Designing a minibinder for a DUF7226 domain-containing protein

The site on this DUF7226 domain-containing protein asks a binder to satisfy several kinds of chemistry at once. Acidic and basic side chains share a mostly helical surface with polar amides, a histidine and nonpolar patches, and covering any polar group costs it the water it normally binds. All structures and binding effects described here come from computation, not experiment.

Target sequence: MDTSDFLQADDIYKVILVPSAVDKGFKTDDEIEKFIGVDSAGRQGRYYRLAAEKFGLVFNENNLSTLTVEGQNFVALEDNSSKINFIANIMHRTELFSQAIKYLGGANPKPSLTDLKDWFVQRYPGSENTAERRFSTFEKYLRATRFI

Starting binder, 93 residues: MSVEELKKIIEFLKAIQRSLRFVQFQFFYLLEALEKMLKKTGPGSGSSKVIKFLIFIVKIIIEILSNILMYLEIEISKYRKKVREEKKKEKEQ

The two are predicted to dock like this:
Amino acid sequence: MDTSDFLQADDIYKVILVPSAVDKGFKTDDEIEKFIGVDSAGRQGRYYRLAAEKFGLVFNENNLSTLTVEGQNFVALEDNSSKINFIANIMHRTELFSQAIKYLGGANPKPSLTDLKDWFVQRYPGSENTAERRFSTFEKYLRATRFI
Amino acid sequence: MSVEELKKIIEFLKAIQRSLRFVQFQFFYLLEALEKMLKKTGPGSGSSKVIKFLIFIVKIIIEILSNILMYLEIEISKYRKKVREEKKKEKEQ
Repeated sequence: MDTSDFLQADDIYKVILVPSAVDKGFKTDDEIEKFIGVDSAGRQGRYYRLAAEKFGLVFNENNLSTLTVEGQNFVALEDNSSKINFIANIMHRTELFSQAIKYLGGANPKPSLTDLKDWFVQRYPGSENTAERRFSTFEKYLRATRFI
Repeated sequence: MSVEELKKIIEFLKAIQRSLRFVQFQFFYLLEALEKMLKKTGPGSGSSKVIKFLIFIVKIIIEILSNILMYLEIEISKYRKKVREEKKKEKEQ
């Protein structure tokens, strides 16, 4: 895995707003950033769009996002709980979460949080300081989707 | 349909969801075991080809289960909307 396989969008509850933004006509990363309410110099909109794109909910070409078929089904969901469960059902389609789910799956007993952190740090290609920040984001996604 | 009947359908669909998630987890565990076996097997062997085929089949099963689980989420969402609509009607009367 390389660094592009790791998510920088820290708040999954804002990631789930990206397809809604696109559905309402907010299609550039700057427009998405304003819609979802993240405050950065244009970097956070890109990170949140990349996360939604990695989950296959949007497609971006030349800074213009459109909904995929899965994204269209996603925006029709009634509440955040349903949207998080939808992401849980497709997370294995990403390289990082595919490997994470296989590591977590079927184990008795389940790996500890320390085991999971060590597992993650070994796979992160960058510095250990950056790996720990990326692990914090990774852990939040797994907890929100109830894999841990 | 009454609020009570709609809620019973939601709980039934959730029960199916929980069962299918459990089954899918067993296939993820099987997938990891097969991938470990593949690493121990010499490349280009007959055993390697059989293990690769089994991995392919297990991945298909995992994807089928994911699609069913996503369909169930869409259906649960529709029934939750119906519960809200029926509760709103009861309040207005």

The binder meets the target with helices 1 and 2. Each variant makes substitutions in the template, the best binder so far, and is compared with it.

Variant 1. Binder E73, in helix 2, hydrogen-bonds to target S82 and rests against S82 and N85. What does E73Q do? Prediction: A large loss, with no reliable bound arrangement. Glutamine has nearly the same shape, so the carboxylate's charge or its ability to accept hydrogen bonds probably matters.

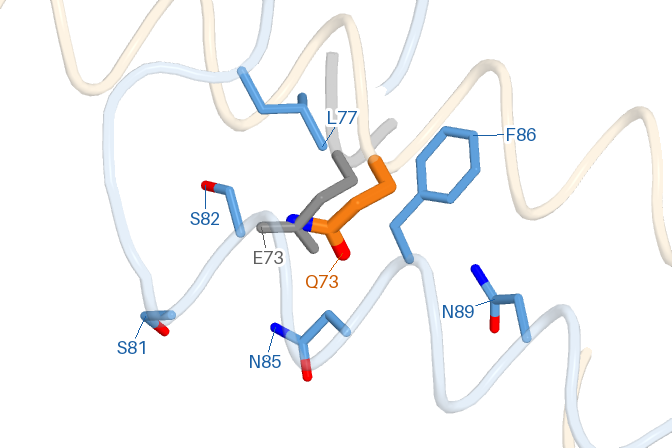
E73Q near target S82, N85 and F86, with the old side chain gray, the new one orange and target residues blue. These views use one predicted model apiece and draw its polar contacts as dashes; the discussion ignores those that don't recur across predictions.

Variant 2. Binder I74, in helix 2, lies against target N73. How does I74L compare? Prediction: Binding is essentially unchanged, and the template stays. Leucine keeps that contact and reaches target L77, while binder E63 stops packing against target H92. Either nonpolar shape seems to fit.

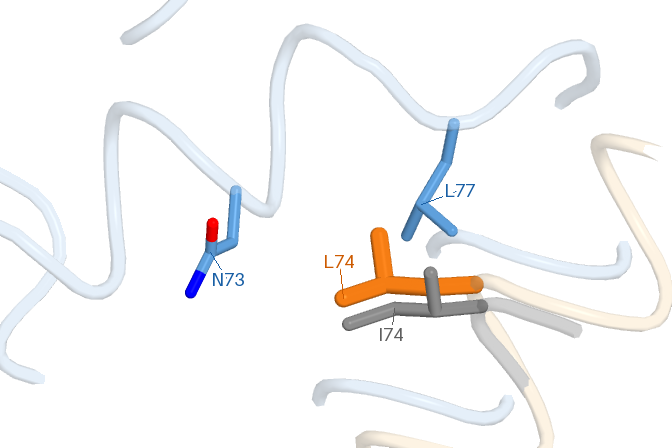
I74L with target N73 and L77.

Variant 3. Binder E32, in helix 1, packs against target K102. What follows from E32S? Prediction: Affinity decreases sharply, and the binder's placement becomes uncertain. Serine may be too short to cover the lysine, and it also favors helices less.

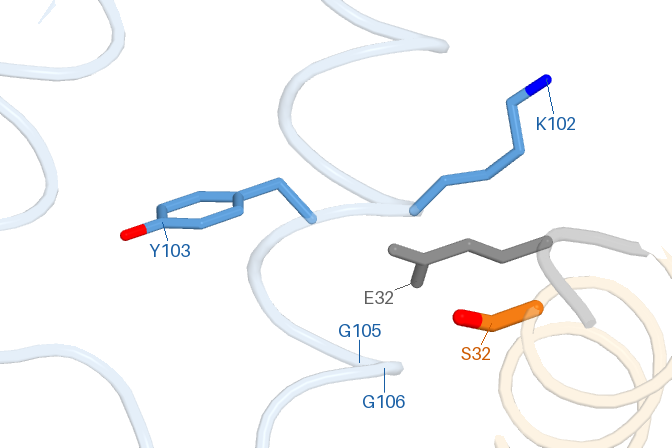
E32S with target K102, Y103, G105 and G106.

Variant 4. Binder R21, in helix 1, hydrogen-bonds to target N89. Binder E63, in helix 2, hydrogen-bonds to target H92 and forms a salt bridge with R93. How does R21S+E63S fare? Prediction: The pair is computed to be highly unfavorable, leaving no dependable model of the complex. Serines probably cannot span these gaps, though the two effects cannot be separated.

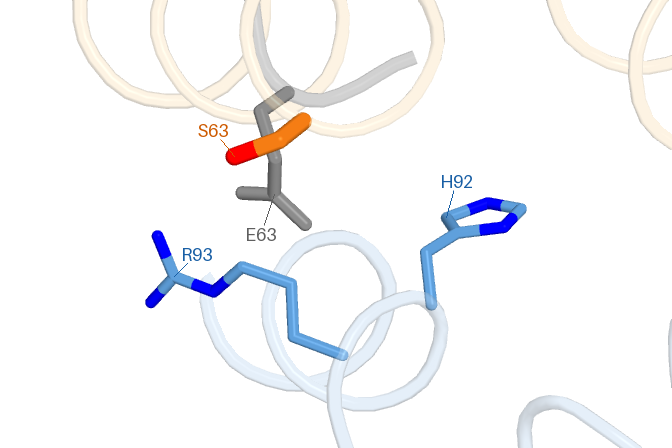
E63S with target H92 and R93.

Variant 5. In helix 2, binder K59 has no steady target contact, while R80 forms a salt bridge with target D79 and a hydrogen bond with S82. What is the effect of K59D+R80K? Prediction: Binding is improved, and this becomes the template. K80 keeps both interactions and also packs against target E78 and D79, while D59 has no lasting partner. Lysine may fit this acidic loop more closely, but neither substitution is tested alone.

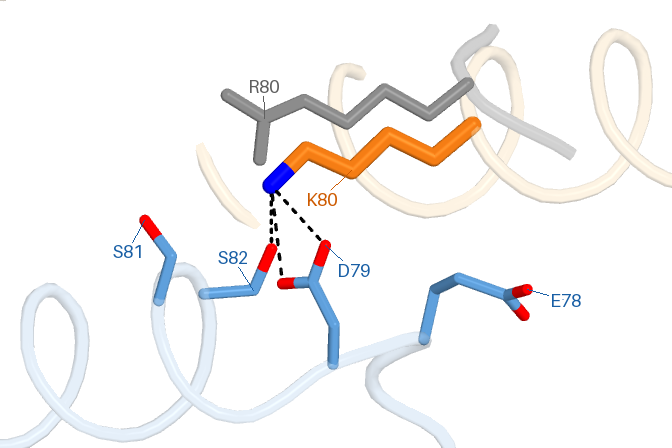
R80K with target E78, D79, S81 and S82.

Variant 6. Binder F28, in helix 1, packs against target H92 and I101. Binder L69, in helix 2, contacts target N89 through packing and a backbone hydrogen bond. What happens with F28V+L69I? Prediction: The modelled interface deteriorates badly. V28 touches target K102 instead, and I69 only grazes N89. Binder F25 moves against H92, S66 rearranges its bonds to N89, and E63 loses its bonds to H92 and R93. Either the missing ring or the altered branching could be responsible.

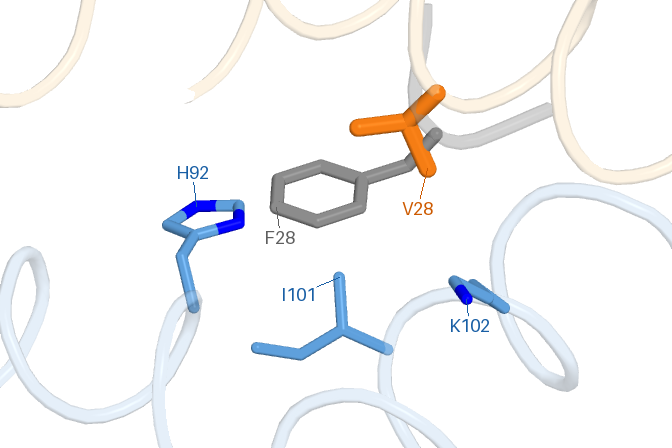
F28V with target H92, I101 and K102.

Variant 7. Binder R21 bonds to target N89, and binder E73 to target S82. What does R21K+E73A bring? Prediction: A large loss, without a trustworthy binding position. Alanine removes the carboxylate, as glutamine does in variant 1, which may be explanation enough. The effect of lysine at 21 remains unknown.

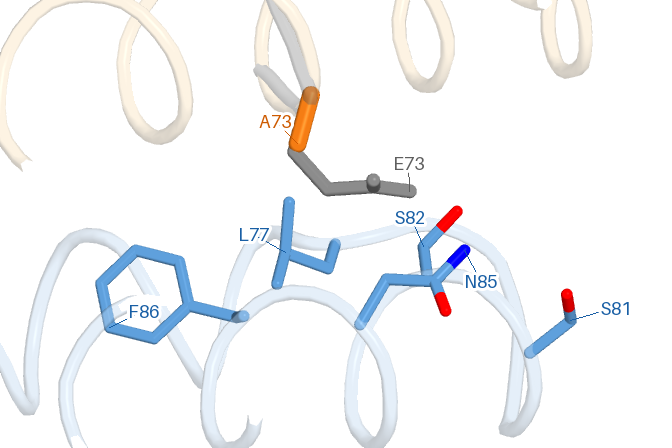
E73A, laid onto the earlier design's pose, with target S82, N85 and F86.

Variant 8. Binder R21 hydrogen-bonds to target N89. How does R21W alone perform? Prediction: Affinity decreases steeply, and no convincing complex emerges. A rigid indole probably cannot reproduce the reach and bonding geometry of arginine.

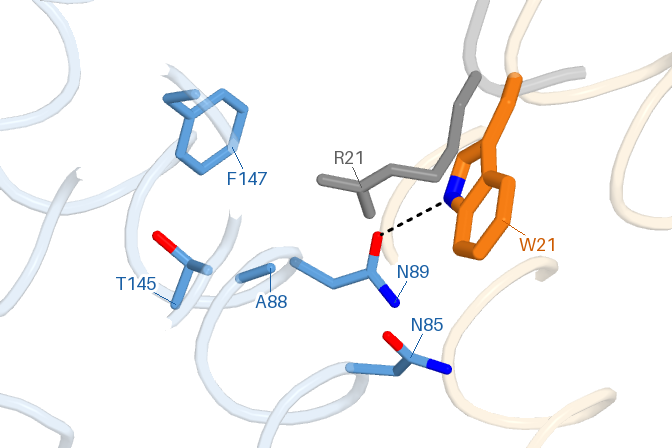
R21W with target N85, A88 and N89.

Variant 9. Binder K80 lies against target E78 and D79, pairing with D79 and hydrogen-bonding to S82. What comes of K80I? Prediction: The substitution is computed to be very unfavorable, and the docking is uncertain. Isoleucine offers neither charge nor a side-chain hydrogen bond, which arginine and lysine both supply to this loop.

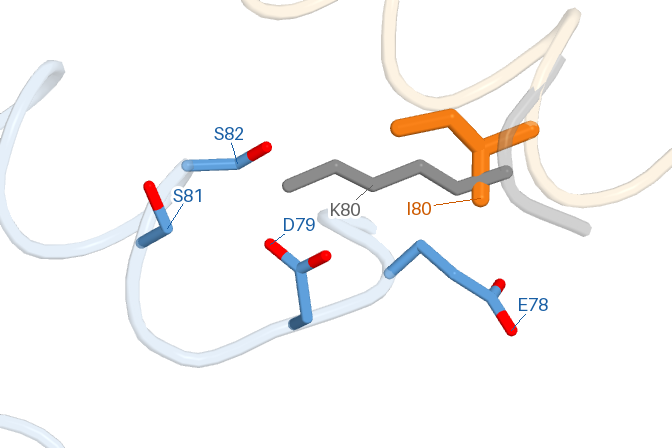
K80I with target E78, D79, S81 and S82.

Variant 10. In the template, binder E32 touches target K102 and G106. What does E32Y do? Prediction: Affinity increases, and Y32 joins the template. Tyrosine keeps both contacts and adds target Y103 and A107. Its ring plausibly covers the end of this target helix, where glycine leaves room for close approach. Together with variant 3, this suggests that coverage matters more here than negative charge.

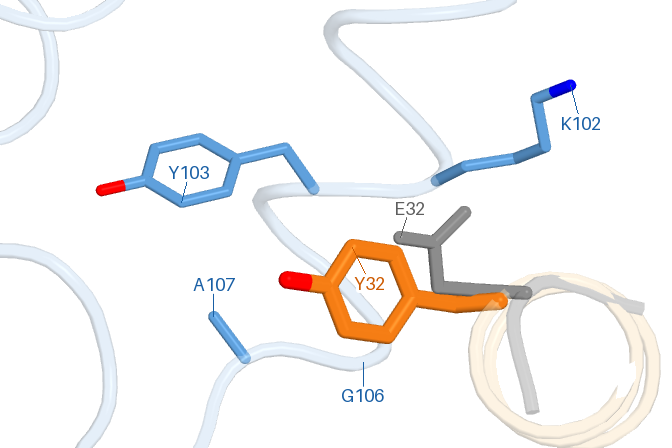
E32Y with target K102, Y103, G106 and A107.

Variant 11. Binder Q24, in helix 1, has no steady target contact. What is the effect of Q24N? Prediction: Binding is greatly reduced. N24 brushes target H92, while binder E63 loses its hydrogen bond to H92 and binder S66 its bond to the backbone of target N89. Binder F28 and I74 gain contacts with target K102 and F86, respectively. The shorter amide may disturb the polar network, but its own contacts do not explain so large an effect.

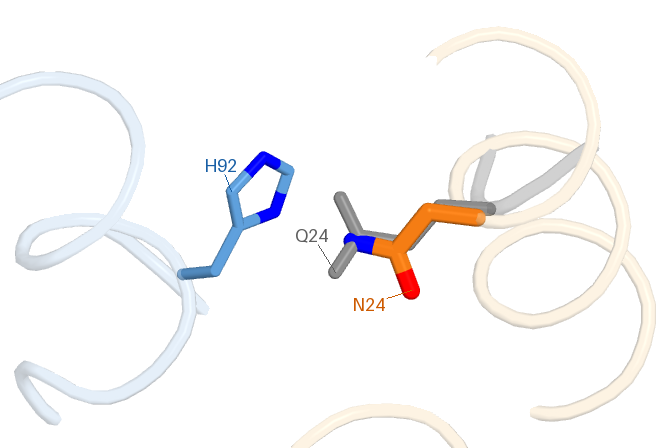
Q24N with target H92.

Variant 12. Binder R21 bonds to target N89, and binder Y32 covers target K102, Y103, G106 and A107. How does R21W+Y32W compare? Prediction: A large loss. W21 makes only glancing contact with target N85 and N89, W32 keeps just G106 and A107, and binder E63 loses its bonds to target H92 and R93. Given variant 8, R21W is the likelier cause.

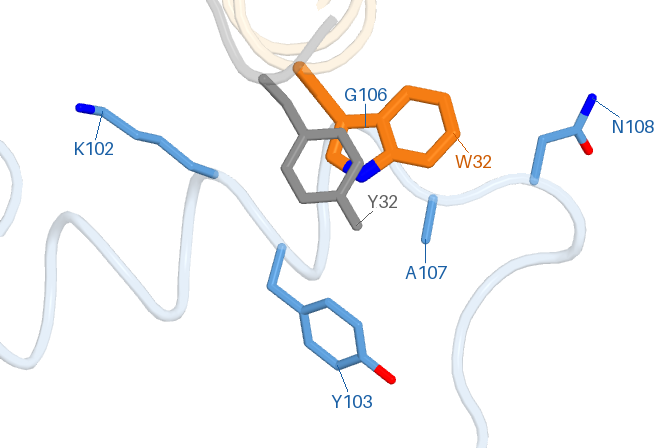
Y32W with target K102, Y103, G106 and A107.

Variant 13. Binder E63 bonds to target H92 and R93, while binder K81, in helix 2, lightly touches target A76 and E78. What follows from E63Y+K81R? Prediction: The modelled interface deteriorates markedly. R81 gains a salt bridge with E78 and a hydrogen bond to the A76 backbone, but Y63 merely leans on R93. Binder Q24 now bonds to H92, and binder S66 loses its bond to the backbone of target N89. Losing the carboxylate may outweigh the new interactions.

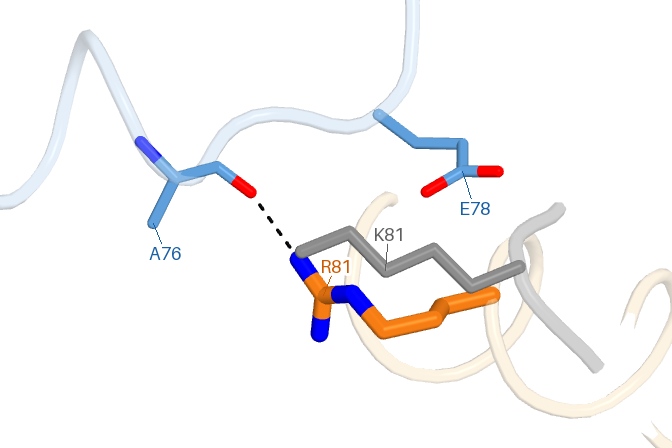
K81R with target A76 and E78.

Variant 14. Binder L6, in helix 1, has no steady target contact, and binder Y32 spans target K102, Y103, G106 and A107. What happens with L6Y+Y32W? Prediction: Binding is about the same, so the template is kept. Y6 finds no lasting partner, and W32 retains every contact except Y103. Tryptophan seems tolerated, although compensation by L6Y cannot be excluded.

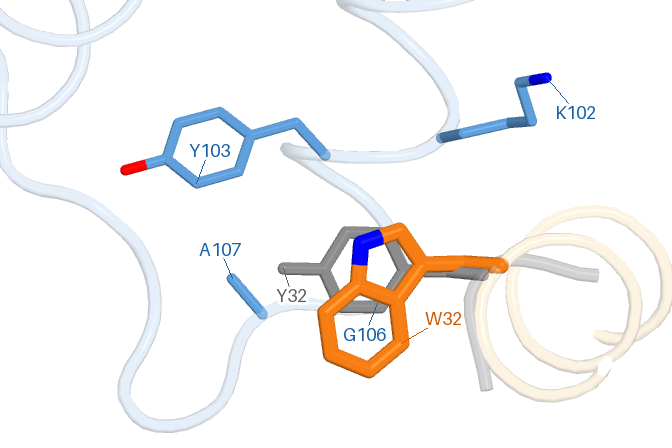
Y32W with target K102, Y103, G106 and A107.

Variant 15. Binder E63 hydrogen-bonds to target H92 and pairs with R93. How does E63Y fare alone? Prediction: Affinity decreases greatly. Y63 packs against R93 without either bond, and binder S66 again loses its bond to the backbone of target N89. New packing elsewhere, including binder M70 against R93, apparently cannot replace these interactions. This substitution could account for variant 13.

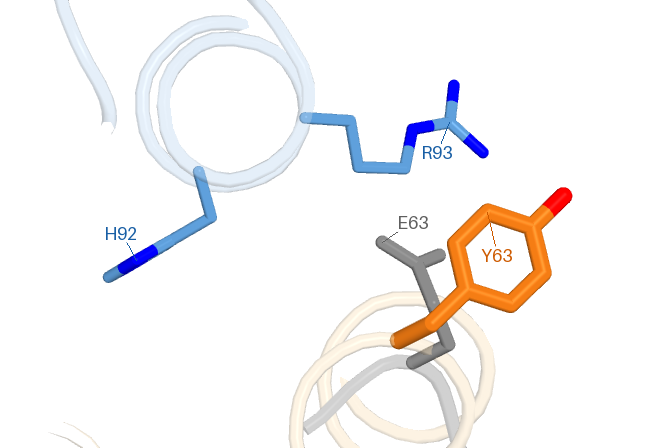
E63Y with target H92 and R93.

Variant 16. Binder Q24 lacks a steady partner, and binder Y32 covers target K102, Y103, G106 and A107. What does Q24N+Y32W give? Prediction: The combination is computed to be strongly unfavorable. N24 skims target H92 and W32 loses Y103. Binder E63 and S66 lose their bonds to target H92, R93 and the N89 backbone. Variants 11 and 14 point to Q24N as the probable cause.

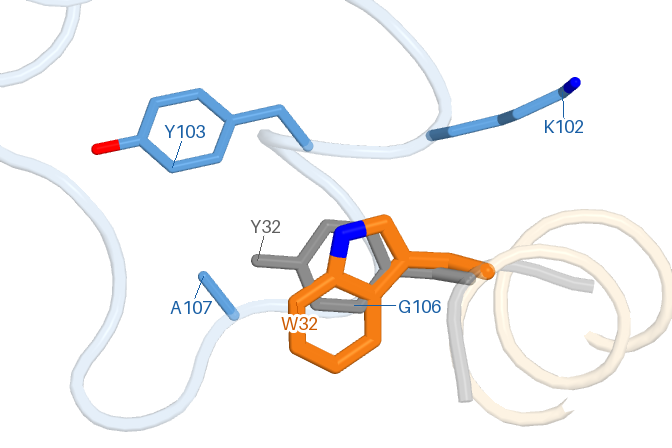
Y32W with target K102, Y103, G106 and A107.

Variant 17. Binder K81 makes slight contact with target A76 and E78. What does K81R do alone? Prediction: Binding is effectively unchanged, and K81 stays. Arginine bonds to the A76 backbone and forms a salt bridge with E78. These bonds may only repay the cost of displacing water and restraining a flexible side chain.

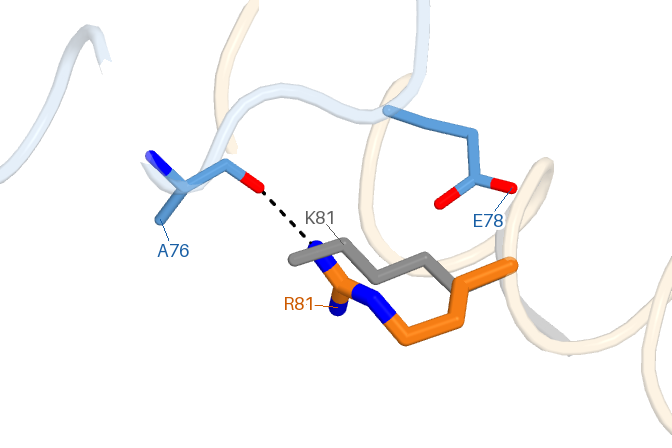
K81R with target A76 and E78.

Variant 18. Binder I62, in helix 2, just grazes target H92. What is the effect of I62E? Prediction: Binding is much reduced. E62 also makes little contact with H92, but neighboring E63 loses its bonds to target H92 and R93. Binder Q24 bonds to H92 instead, and binder E35 stops packing against target K102. The added charge may upset the polar network or the packing between the binder's helices.

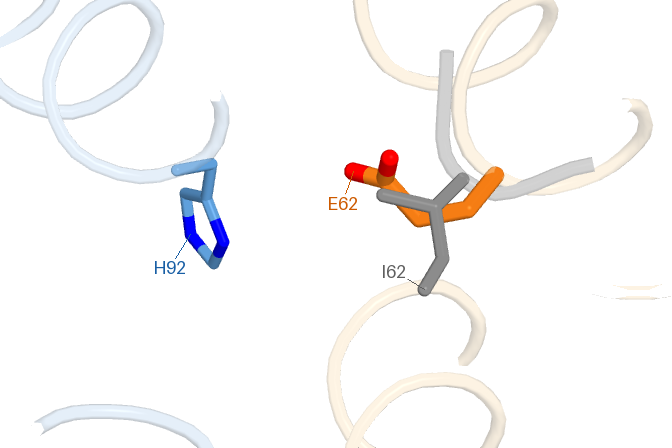
I62E with target H92.

The best design overall is variant 10, carrying E32Y+K59D+R80K. It shows a large predicted gain over the starting binder, and its interface is modelled with confidence.

Final sequence: MSVEELKKIIEFLKAIQRSLRFVQFQFFYLLYALEKMLKKTGPGSGSSKVIKFLIFIVDIIIEILSNILMYLEIEISKYKKKVREEKKKEKEQ

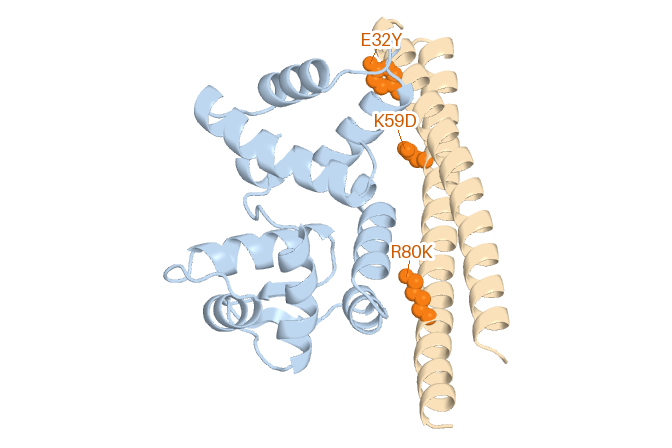
The final complex, with the target pale blue, the binder pale orange and the side chains that differ from the start as orange spheres.

The predictions favor a binder that matches this target's polar groups closely. They call for glutamate at binder 63, facing target H92 and R93, and at binder 73, facing target S82. They also favor arginine at binder 21 for target N89, and a positive side chain at binder 80 for target D79 and S82, with lysine in the best design.

Binder 32 is best served by an aromatic ring over target K102, Y103, G106 and A107, with tyrosine the best supported. Binder F28 and L69 are worth keeping, though they are only changed together. Binder M70 against target F86 and I90, and binder E35 paired with target K102, contribute contacts but are untested. Binder 74 accepts isoleucine or leucine, and binder 81 lysine or arginine.

The predictions argue against neutralizing binder 63, 73 or 80, placing tryptophan at 21, or shrinking 32 to serine. They also disfavor Q24N and I62E, although the original residues make little target contact. Every large predicted loss that still yields a defined complex lacks the hydrogen bond from binder 63 to target H92, so a design should preserve both that glutamate and its surroundings.